# Substitutions in an antibody Fv against a Bosea DUF6894 protein

The most distinctive residue of the site was a small one, an alanine in a short loop between two strands. The target was a DUF6894 domain-containing protein from an unclassified Bosea, and the binder was an antibody Fv. Every structure and binding outcome here was computed, not measured.

Target sequence: MPHYFFMTRAGAAVSDGIDPVELPDDGTALAEAIRSLGEMAKDELPLGVREISVTVRTAQGKTIYDARLAISVTSRSD

Starting design: VH: EVQLVESGGGLVKPGGSLRLSCAASGYSITSFYMHWVRQAPGKGLEWIGYIQPSKGKTHYNEKFKTRFTISVDKAKNSAYLQMNSLRAEDTAVYYCTRAGVGQGGFAYWGQGTLVTVSS VL: DIQMTQSPSSLSASVGDRVTITCRASEDINNYLAWYQQKPGKVPKLLIYDASTLQTGVPSRFSGTGSGTDYTLTISSLQPEDVATYFCQQLYYSPSTFGQGTKLEIK

Computed backbone of the complex, before any changes:
Amino acid sequence: MPHYFFMTRAGAAVSDGIDPVELPDDGTALAEAIRSLGEMAKDELPLGVREISVTVRTAQGKTIYDARLAISVTSRSD
Amino acid sequence: EVQLVESGGGLVKPGGSLRLSCAASGYSITSFYMHWVRQAPGKGLEWIGYIQPSKGKTHYNEKFKTRFTISVDKAKNSAYLQMNSLRAEDTAVYYCTRAGVGQGGFAYWGQGTLVTVSS
Amino acid sequence: DIQMTQSPSSLSASVGDRVTITCRASEDINNYLAWYQQKPGKVPKLLIYDASTLQTGVPSRFSGTGSGTDYTLTISSLQPEDVATYFCQQLYYSPSTFGQGTKLEIK
Repeated sequence: MPHYFFMTRAGAAVSDGIDPVELPDDGTALAEAIRSLGEMAKDELPLGVREISVTVRTAQGKTIYDARLAISVTSRSD
Repeated sequence: EVQLVESGGGLVKPGGSLRLSCAASGYSITSFYMHWVRQAPGKGLEWIGYIQPSKGKTHYNEKFKTRFTISVDKAKNSAYLQMNSLRAEDTAVYYCTRAGVGQGGFAYWGQGTLVTVSS
Repeated sequence: DIQMTQSPSSLSASVGDRVTITCRASEDINNYLAWYQQKPGKVPKLLIYDASTLQTGVPSRFSGTGSGTDYTLTISSLQPEDVATYFCQQLYYSPSTFGQGTKLEIK
């Protein structure tokens, strides 16, 4: 099965995908990236983070997906 | 007011060890990632790594991963950089730094602490 | 690692001049770029993040543009207090990396 690298960014905190993940195809890798965004949102957004992202790279070093999740917060007063 | 204060720098011989401290005030250290960055004489800025202090998750520049360890003490509202097997090229000012809310950059910096590695 | 190459390495300009400093990444960094100012004896100060977003409290004469591999910091009208070394930083790939710096002086 192909290997994929999942690189994450939570605001200014960036990581690389040193440990490859073995998945059957690109579509499965995308689904996993989206799942990871959902899981990160719970833990990362309360840490002053307004954007998180997951980048999917192939074993050949090609970026095939760059998935982003962003929130905006507006302060309201009467 | 958010403040970061580094301490623990000094002169150390090659092969030695040193632990740097970063005391945070004005916020809870568990609420934001903490990064370490250094600036060597004649070189620019170099990113070392970070800790996500609520979960203790760390990530390092591979250059330092075997010799440097980042940790946090929530009770003291402080982060630490443990440096082992020091070399002359580790001579630098070491900073702890933090992003602002919603920012893709380091808005808060300590004053830095100088580490000199010399025989 | 992503190499960040700044140009020029140093420059001198007159008060009121438009100054541009460029930063080239060795790979596409998708606008995950910050600019810092470091005055002599001081710590770095964040000017711009996400390639073009001005940090709170930074004068509007500073602006950032660019995409992909090529990014530019512009000072629209140079002031005496802008004497500093300027650094770019990419925050897309680990390890995060900085440019070598551009030293700006007033003629």

Numbering runs sequentially along each chain, and binder residues are marked VH or VL. The alanine was target A12, which lay against VH F106 and VL L91. VH also reached target D43 and E44 in a helix and L47 and G48 in a loop, while VL lay across strands bearing target M7, R9, R57 and D66. Each step began from the best design so far.

## Step 1: VH F to Y at position 106

Were the binder to take on this tyrosine, the model indicated, binding would improve. The ring packed on target A12 as before, and VH H59 gained contact with target D16. The added hydroxyl had no evident target partner, so the cause was uncertain. VH Y106 was carried forward.

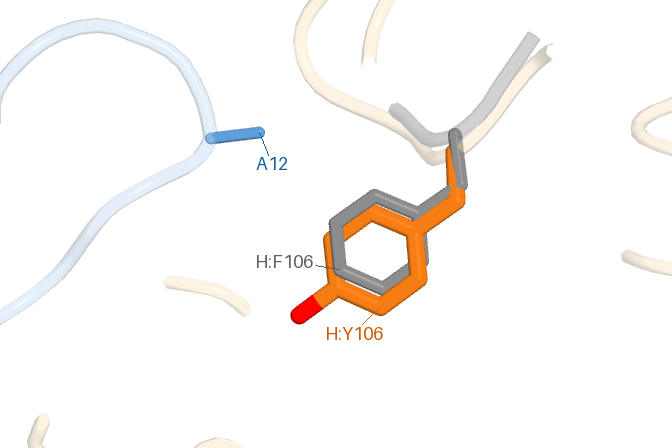
VH F to Y at position 106 beside target A12, with the old side chain gray, the new one orange and the target blue. The close-ups each come from a single predicted structure, whose polar contacts are dashed; the discussion ignores those that don't recur across predictions.

## Step 2: VH Y to F at position 50, H to F at 59, G to Y at 102

Scoring placed this trio far below the best design so far in predicted binding. No reliable complex emerged. VH Y50 had rested on target A13 and V14, VH H59 had hydrogen-bonded to the target D16 backbone, and VH G102 had bonded backbone to backbone with target G48. Phenylalanine cannot replace histidine's bond, and tyrosine might have crowded the backbone pairing.

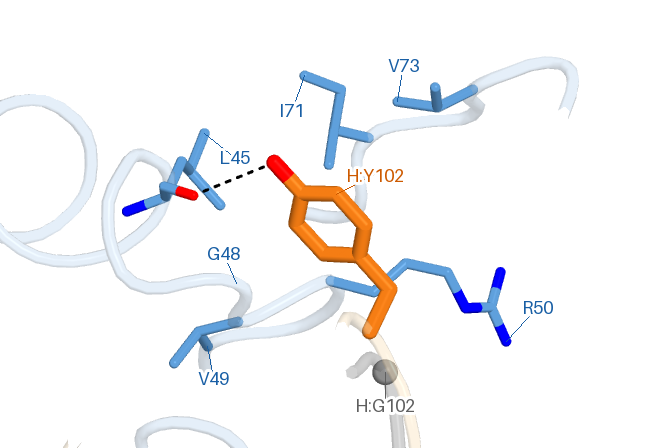
VH G to Y at position 102, with target L45, G48, V49 and R50.

## Step 3: VH Y to K at position 106; VL Y to M at 32, Y to G at 93

The complex bearing these substitutions was predicted to be far looser. Its arrangement could not be resolved. Three rings went at once: VH Y106 from target A12, VL Y32 from target R9, E51 and R68, and VL Y93 from target M7 and R57. Losing so much flat packing surface, along with the hydrogen bonds of VL Y32, was a plausible cause.

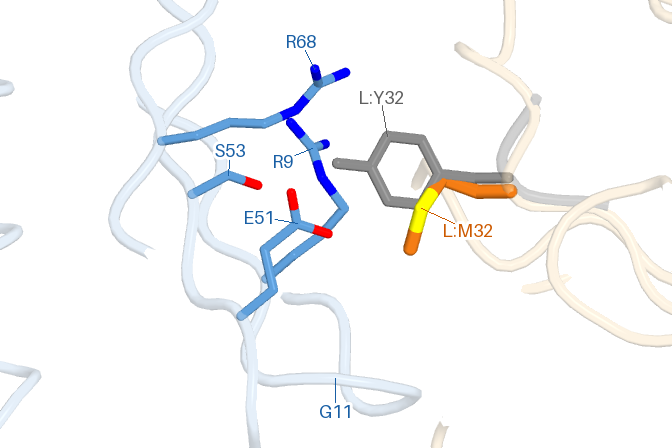
VL Y to M at position 32, laid onto the earlier pose, with target R9, E51 and R68.

## Step 4: VH Y to S at position 106; VL Y to L at 93, S to K at 94

Within the binder, these changes sharply decreased predicted affinity. The model found no dependable placement. Serine offered target A12 little cover, leucine removed the ring from target M7 and R57, and a long lysine replaced the serine lying along target V14, S15 and D16. Their effects could not be separated.

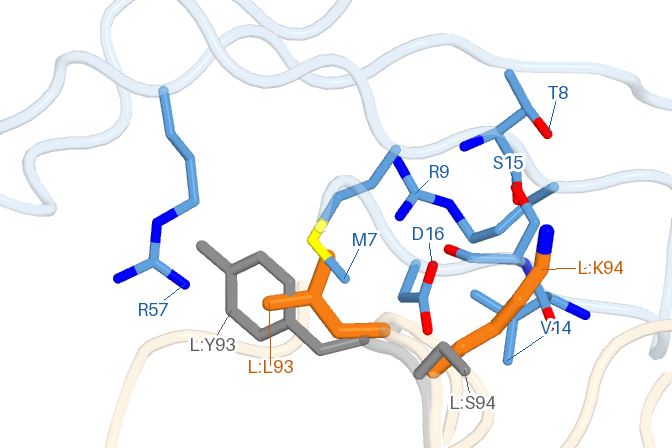
VL S to K at position 94 and Y to L at 93, laid onto the earlier pose, with target M7, V14, D16 and R57.

## Step 5: VH S to A at position 31, G to S at 105; VL S to Q at 96

With these three substitutions, binding would be expected to fall steeply. The binding geometry became uncertain, although the original residues had only grazed the target: VH S31 at P46 to G48, VH G105 at A12 and VL S96 at V14. Such light contacts did not explain the loss.

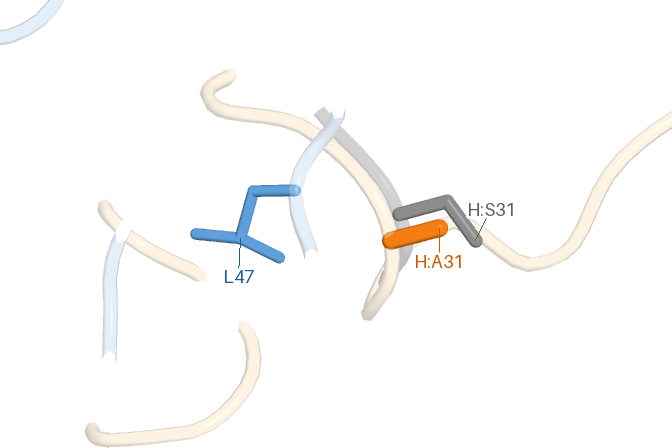
VH S to A at position 31, with target L47.

## Step 6: VH K to W at position 55, G to F at 102, G to R at 105

Predicted binding put this set well below the best design so far. No convincing complex formed. Tryptophan could not maintain the salt bridge from VH K55 to target D43. Large side chains also replaced glycines next to target G48 and A12, where room may have been scarce.

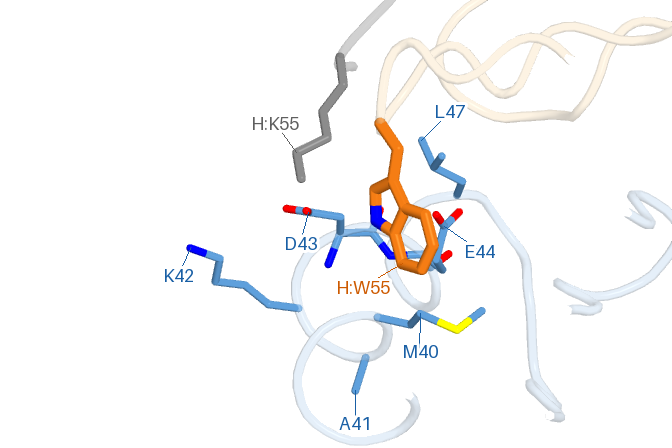
VH K to W at position 55, laid onto the earlier pose, with target D43, E44 and L47.

## Step 7: VL L to I at position 91

The modelled complex with this isoleucine was much looser. The residue still packed on target A12 and even added a backbone hydrogen bond to target R9, so the contacts did not account for the result. Isoleucine branches nearer the backbone than leucine, which may have suited the loop poorly.

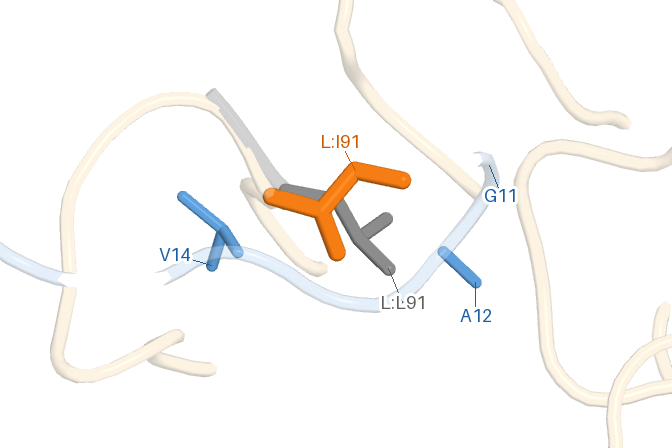
VL L to I at position 91, with target G11, A12 and V14.

## Step 8: VL S to I at position 94

This single change greatly decreased computed affinity. The binder no longer settled in a clear position. Serine had fitted against target V14, S15 and D16, and a bulkier side chain probably lacked room there, as may also have been true of the lysine in step 4.

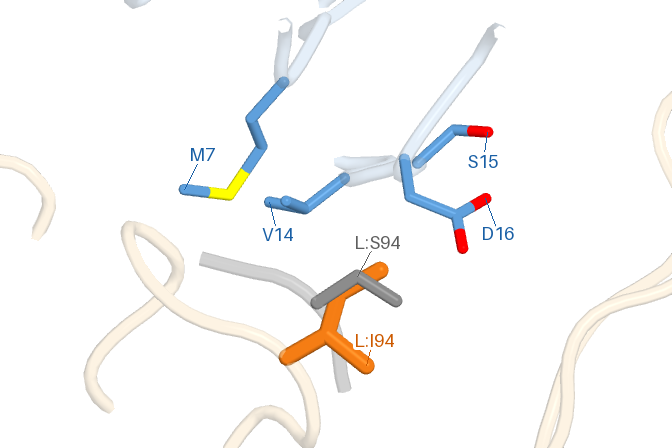
VL S to I at position 94, with target M7, V14, S15 and D16.

## Step 9: VH Y to D at position 33; VL Y to I at 92, S to Y at 94

Were the binder to adopt these, a large loss of binding was predicted. No trustworthy structure resulted. VH Y33 had packed on target A10, A13, E44 and L47 and hydrogen-bonded to E44, which aspartate would tend to repel. VL Y92 had linked target R9 and D66, and isoleucine has no hydroxyl to offer D66. VL position 94 was again enlarged.

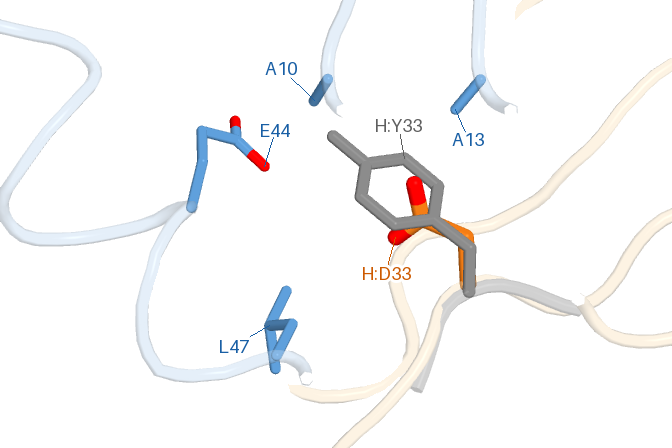
VH Y to D at position 33, laid onto the earlier pose, with target A10, A13, E44 and L47.

## Step 10: VH G to N at position 102; VL E to Q at 27, S to K at 96

This combination ranked far beneath the best design so far in modelled binding. Its placement was unresolved. Glutamine removed the charge that paired VL E27 with target R57, asparagine might have disturbed the backbone bond to target G48, and lysine added bulk near target V14.

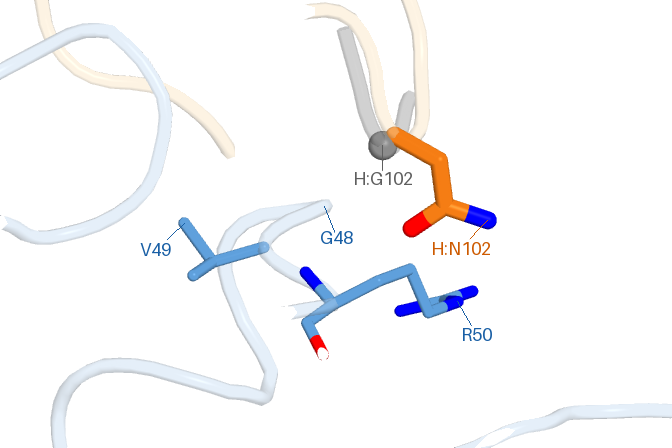
VH G to N at position 102, laid onto the earlier pose, with target G48, V49 and R50.

## Step 11: VH F to Y at position 32, Q to E at 52, G to N at 104

The predicted complex was about as tight as with the best design so far. VH Y32 kept the packing on target L47 and G48, and VH E52 that on L47. VH N104 added contact with target G11 and a hydrogen bond to the A12 backbone. Meanwhile VH K55 lost packing on target D43, and VH H59 left target D16. Gains and losses may have cancelled, and the set was not kept.

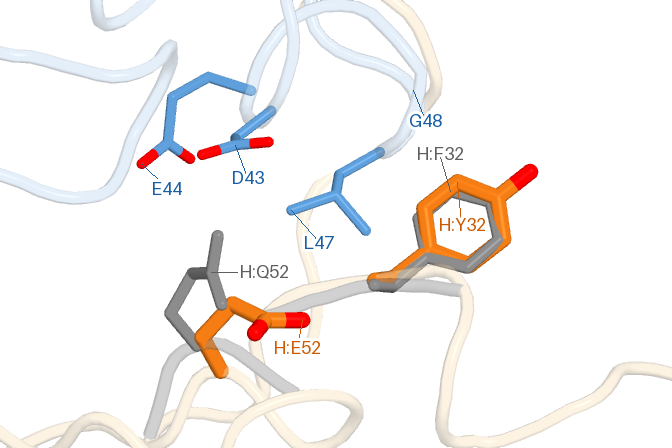
VH F to Y at position 32 and Q to E at 52, with target D43, E44, L47 and G48.

## Step 12: VH G to P at position 100

Within the binder, this proline cut predicted affinity severely. No stable arrangement was identified. The glycine had only brushed target G48, so the likelier cause was proline's rigid backbone reshaping CDR-H3.

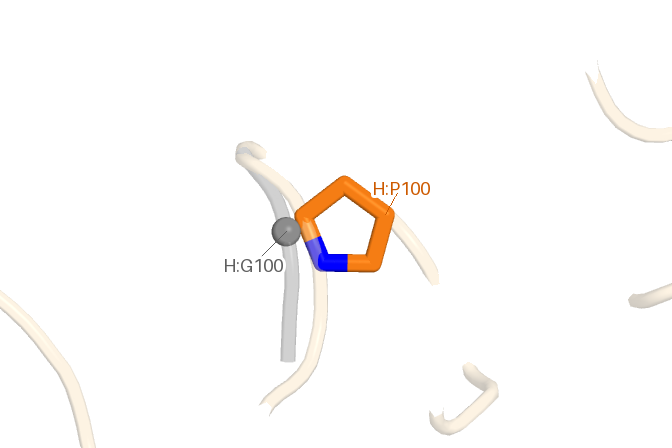
VH G to P at position 100, with no target residue close enough to draw.

## Step 13: VH Y to R at position 50; VL E to D at 27, Y to E at 93

These substitutions would be expected to weaken binding. VH R50 stayed on target A13 but traded packing on V14 for a bond to its backbone. The shorter VL D27 lost target R57, which paired with VL E93 instead. VH Y33 and K55 lost some packing, and VL D50 came near the like-charged target E51. The new polar contacts apparently did not repay these costs.

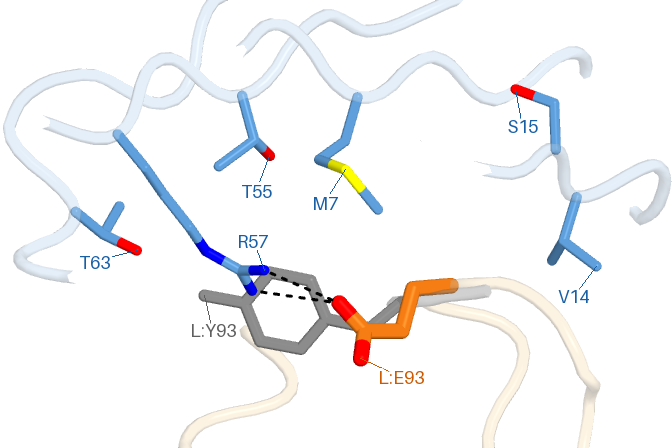
VL Y to E at position 93, with target M7, V14 and R57.

## Step 14: VH G to K at position 102, Y to L at 106; VL E to D at 27

Scoring predicted far poorer binding than for the best design so far. The complex was left undefined. The set added a side chain beside target G48, took the ring off target A12 and shortened the acid reaching target R57. Every variant replacing VH G102 had fared similarly, but always alongside other substitutions.

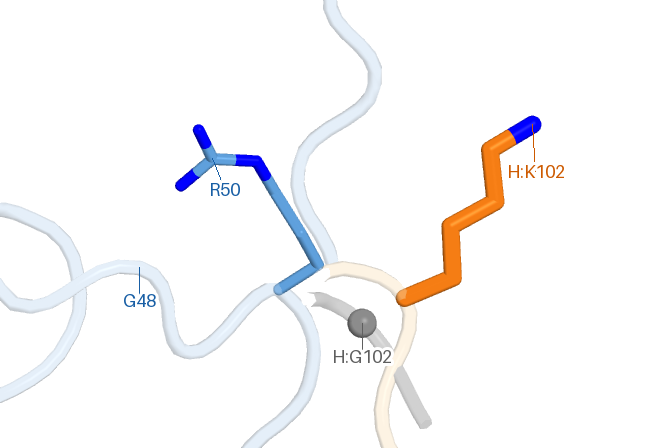
VH G to K at position 102, with target G48 and R50.

## Step 15: VH S to D at position 31, A to Q at 99; VL Y to F at 93

The complex bearing these three was predicted to be tighter. VH A99 had hardly reached target A12, whereas glutamine packed on it and hydrogen-bonded to the backbones of target A12 and G48. An amide suits such exposed loop backbone, though its contribution was not isolated. VH D31 remained peripheral, VL F93 kept target M7 but lost R57, and VH H59 left target D16. All three were carried forward.

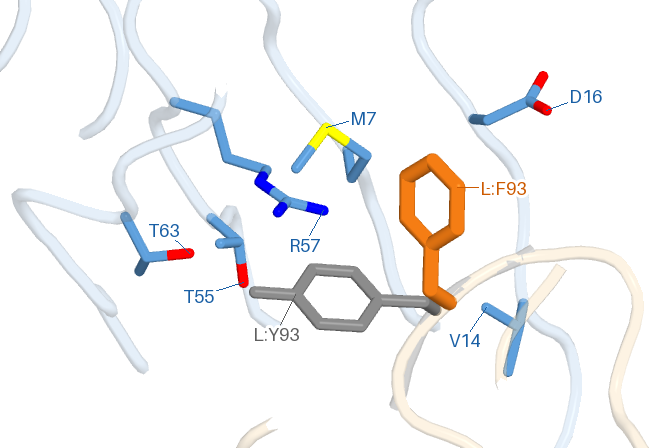
VL Y to F at position 93, with target M7, V14 and R57.

## Step 16: VH D to S at position 31, F to Y at 32; VL L to G at 91

Together these changes decreased modelled affinity. Both VH positions kept their contacts around target L47 and G48, but VL G91 no longer packed on target A12. VH Q99 shifted its bonds to the target A10 and A13 backbones, and VL Y32 gained one to target S53. Uncovering target A12 was a plausible cost.

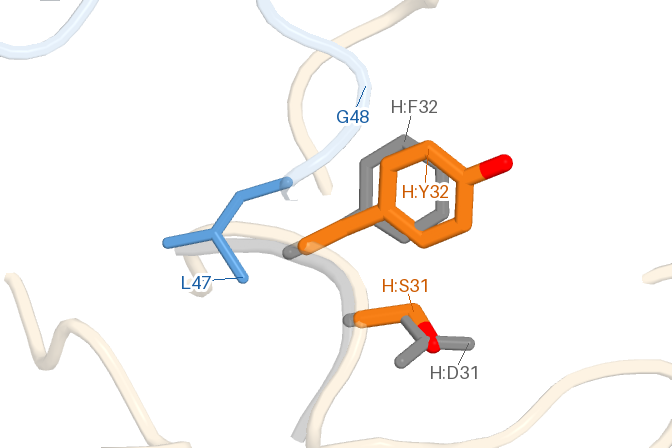
VH F to Y at position 32 and D to S at 31, with target L47 and G48.

## Step 17: VH V to D at position 101, Y to F at 106; VL L to G at 91

Were the binder to take these on, predicted binding would decline. VH V101 had skimmed target G48 and R50, and aspartate made no lasting contact. VH F106 stayed on target A12, but VL G91 and VH Q99 stopped packing there. VH Q99 also lost target G48, and VH F32 lost target L47. Thinner cover on target A12 and the reversal of step 1 could both have contributed.

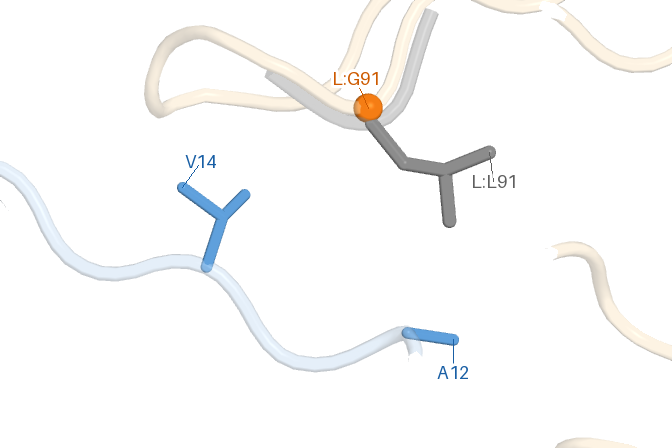
VL L to G at position 91, with target A12 and V14.

## Step 18: VH Q to R at position 52, V to D at 101

Scoring placed this pair above the best design so far in predicted binding. VH position 52 exchanged packing on target L47 for a salt bridge with target E44, a natural match for that acidic helix. VH D31 gained a backbone bond to target G48, and VH Y33 reached target V49.

Against that, VH F32 lost target L47, VH Q99 lost its target G48 bond and A12 packing, and VL D50 approached target E51. VH D101 had no steady target contact, so the arginine was the likelier contributor, although it was never tried alone. Both were kept.

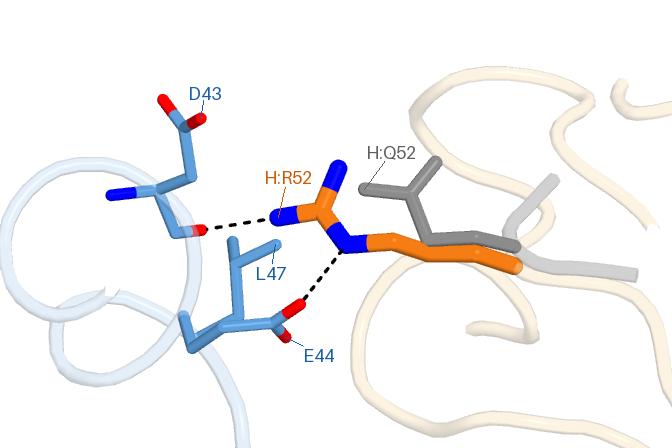
VH Q to R at position 52, with target D43, E44 and L47.

## The resulting design

Step 18 gave the overall best design, with a confidently modelled interface and far better predicted binding than the start. It carried VH D31, R52, Q99, D101 and Y106, and VL F93.

Final design: VH: EVQLVESGGGLVKPGGSLRLSCAASGYSITDFYMHWVRQAPGKGLEWIGYIRPSKGKTHYNEKFKTRFTISVDKAKNSAYLQMNSLRAEDTAVYYCTRQGDGQGGYAYWGQGTLVTVSS VL: DIQMTQSPSSLSASVGDRVTITCRASEDINNYLAWYQQKPGKVPKLLIYDASTLQTGVPSRFSGTGSGTDYTLTISSLQPEDVATYFCQQLYFSPSTFGQGTKLEIK

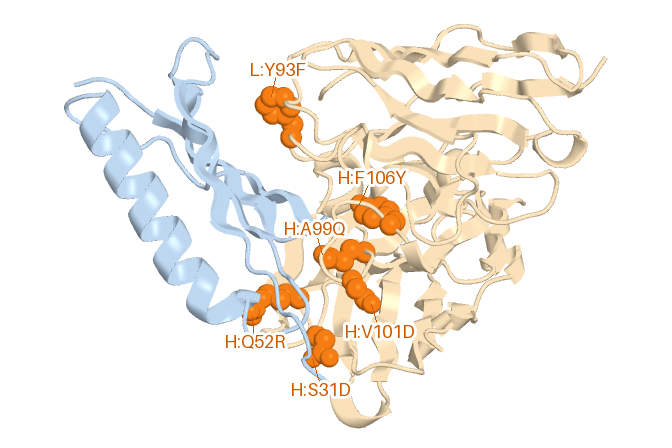
The final complex, with the target pale blue, the binder pale orange and side chains differing from the start as orange spheres.

## What this target wants from a binder

Around target A12, the predictions favored close cover: tyrosine at VH 106, leucine at VL 91 and a glutamine at VH 99 bonding to the loop backbone. Aromatic VH Y33 and Y50 covered neighboring target A13. At the acidic helix they favored positive side chains, VH K55 for target D43 and VH R52 for target E44, which also took a hydrogen bond from VH Y33.

Across the strands, the favored design kept tyrosines at VL 32 and 92 to pack on target R9 and donate hydrogen bonds. It also had a ring at VL 93 for target M7 and R57, a glutamate at VL 27 long enough to reach R57, and a small serine at VL 94.

The clearest things to avoid, each predicted to be very costly alone, were isoleucine at VL 91 or 94 and proline at VH 100. Replacing the glycines at VH 102 or 105, or removing the ring at VH 106, was also disfavored, though only in combination with other substitutions.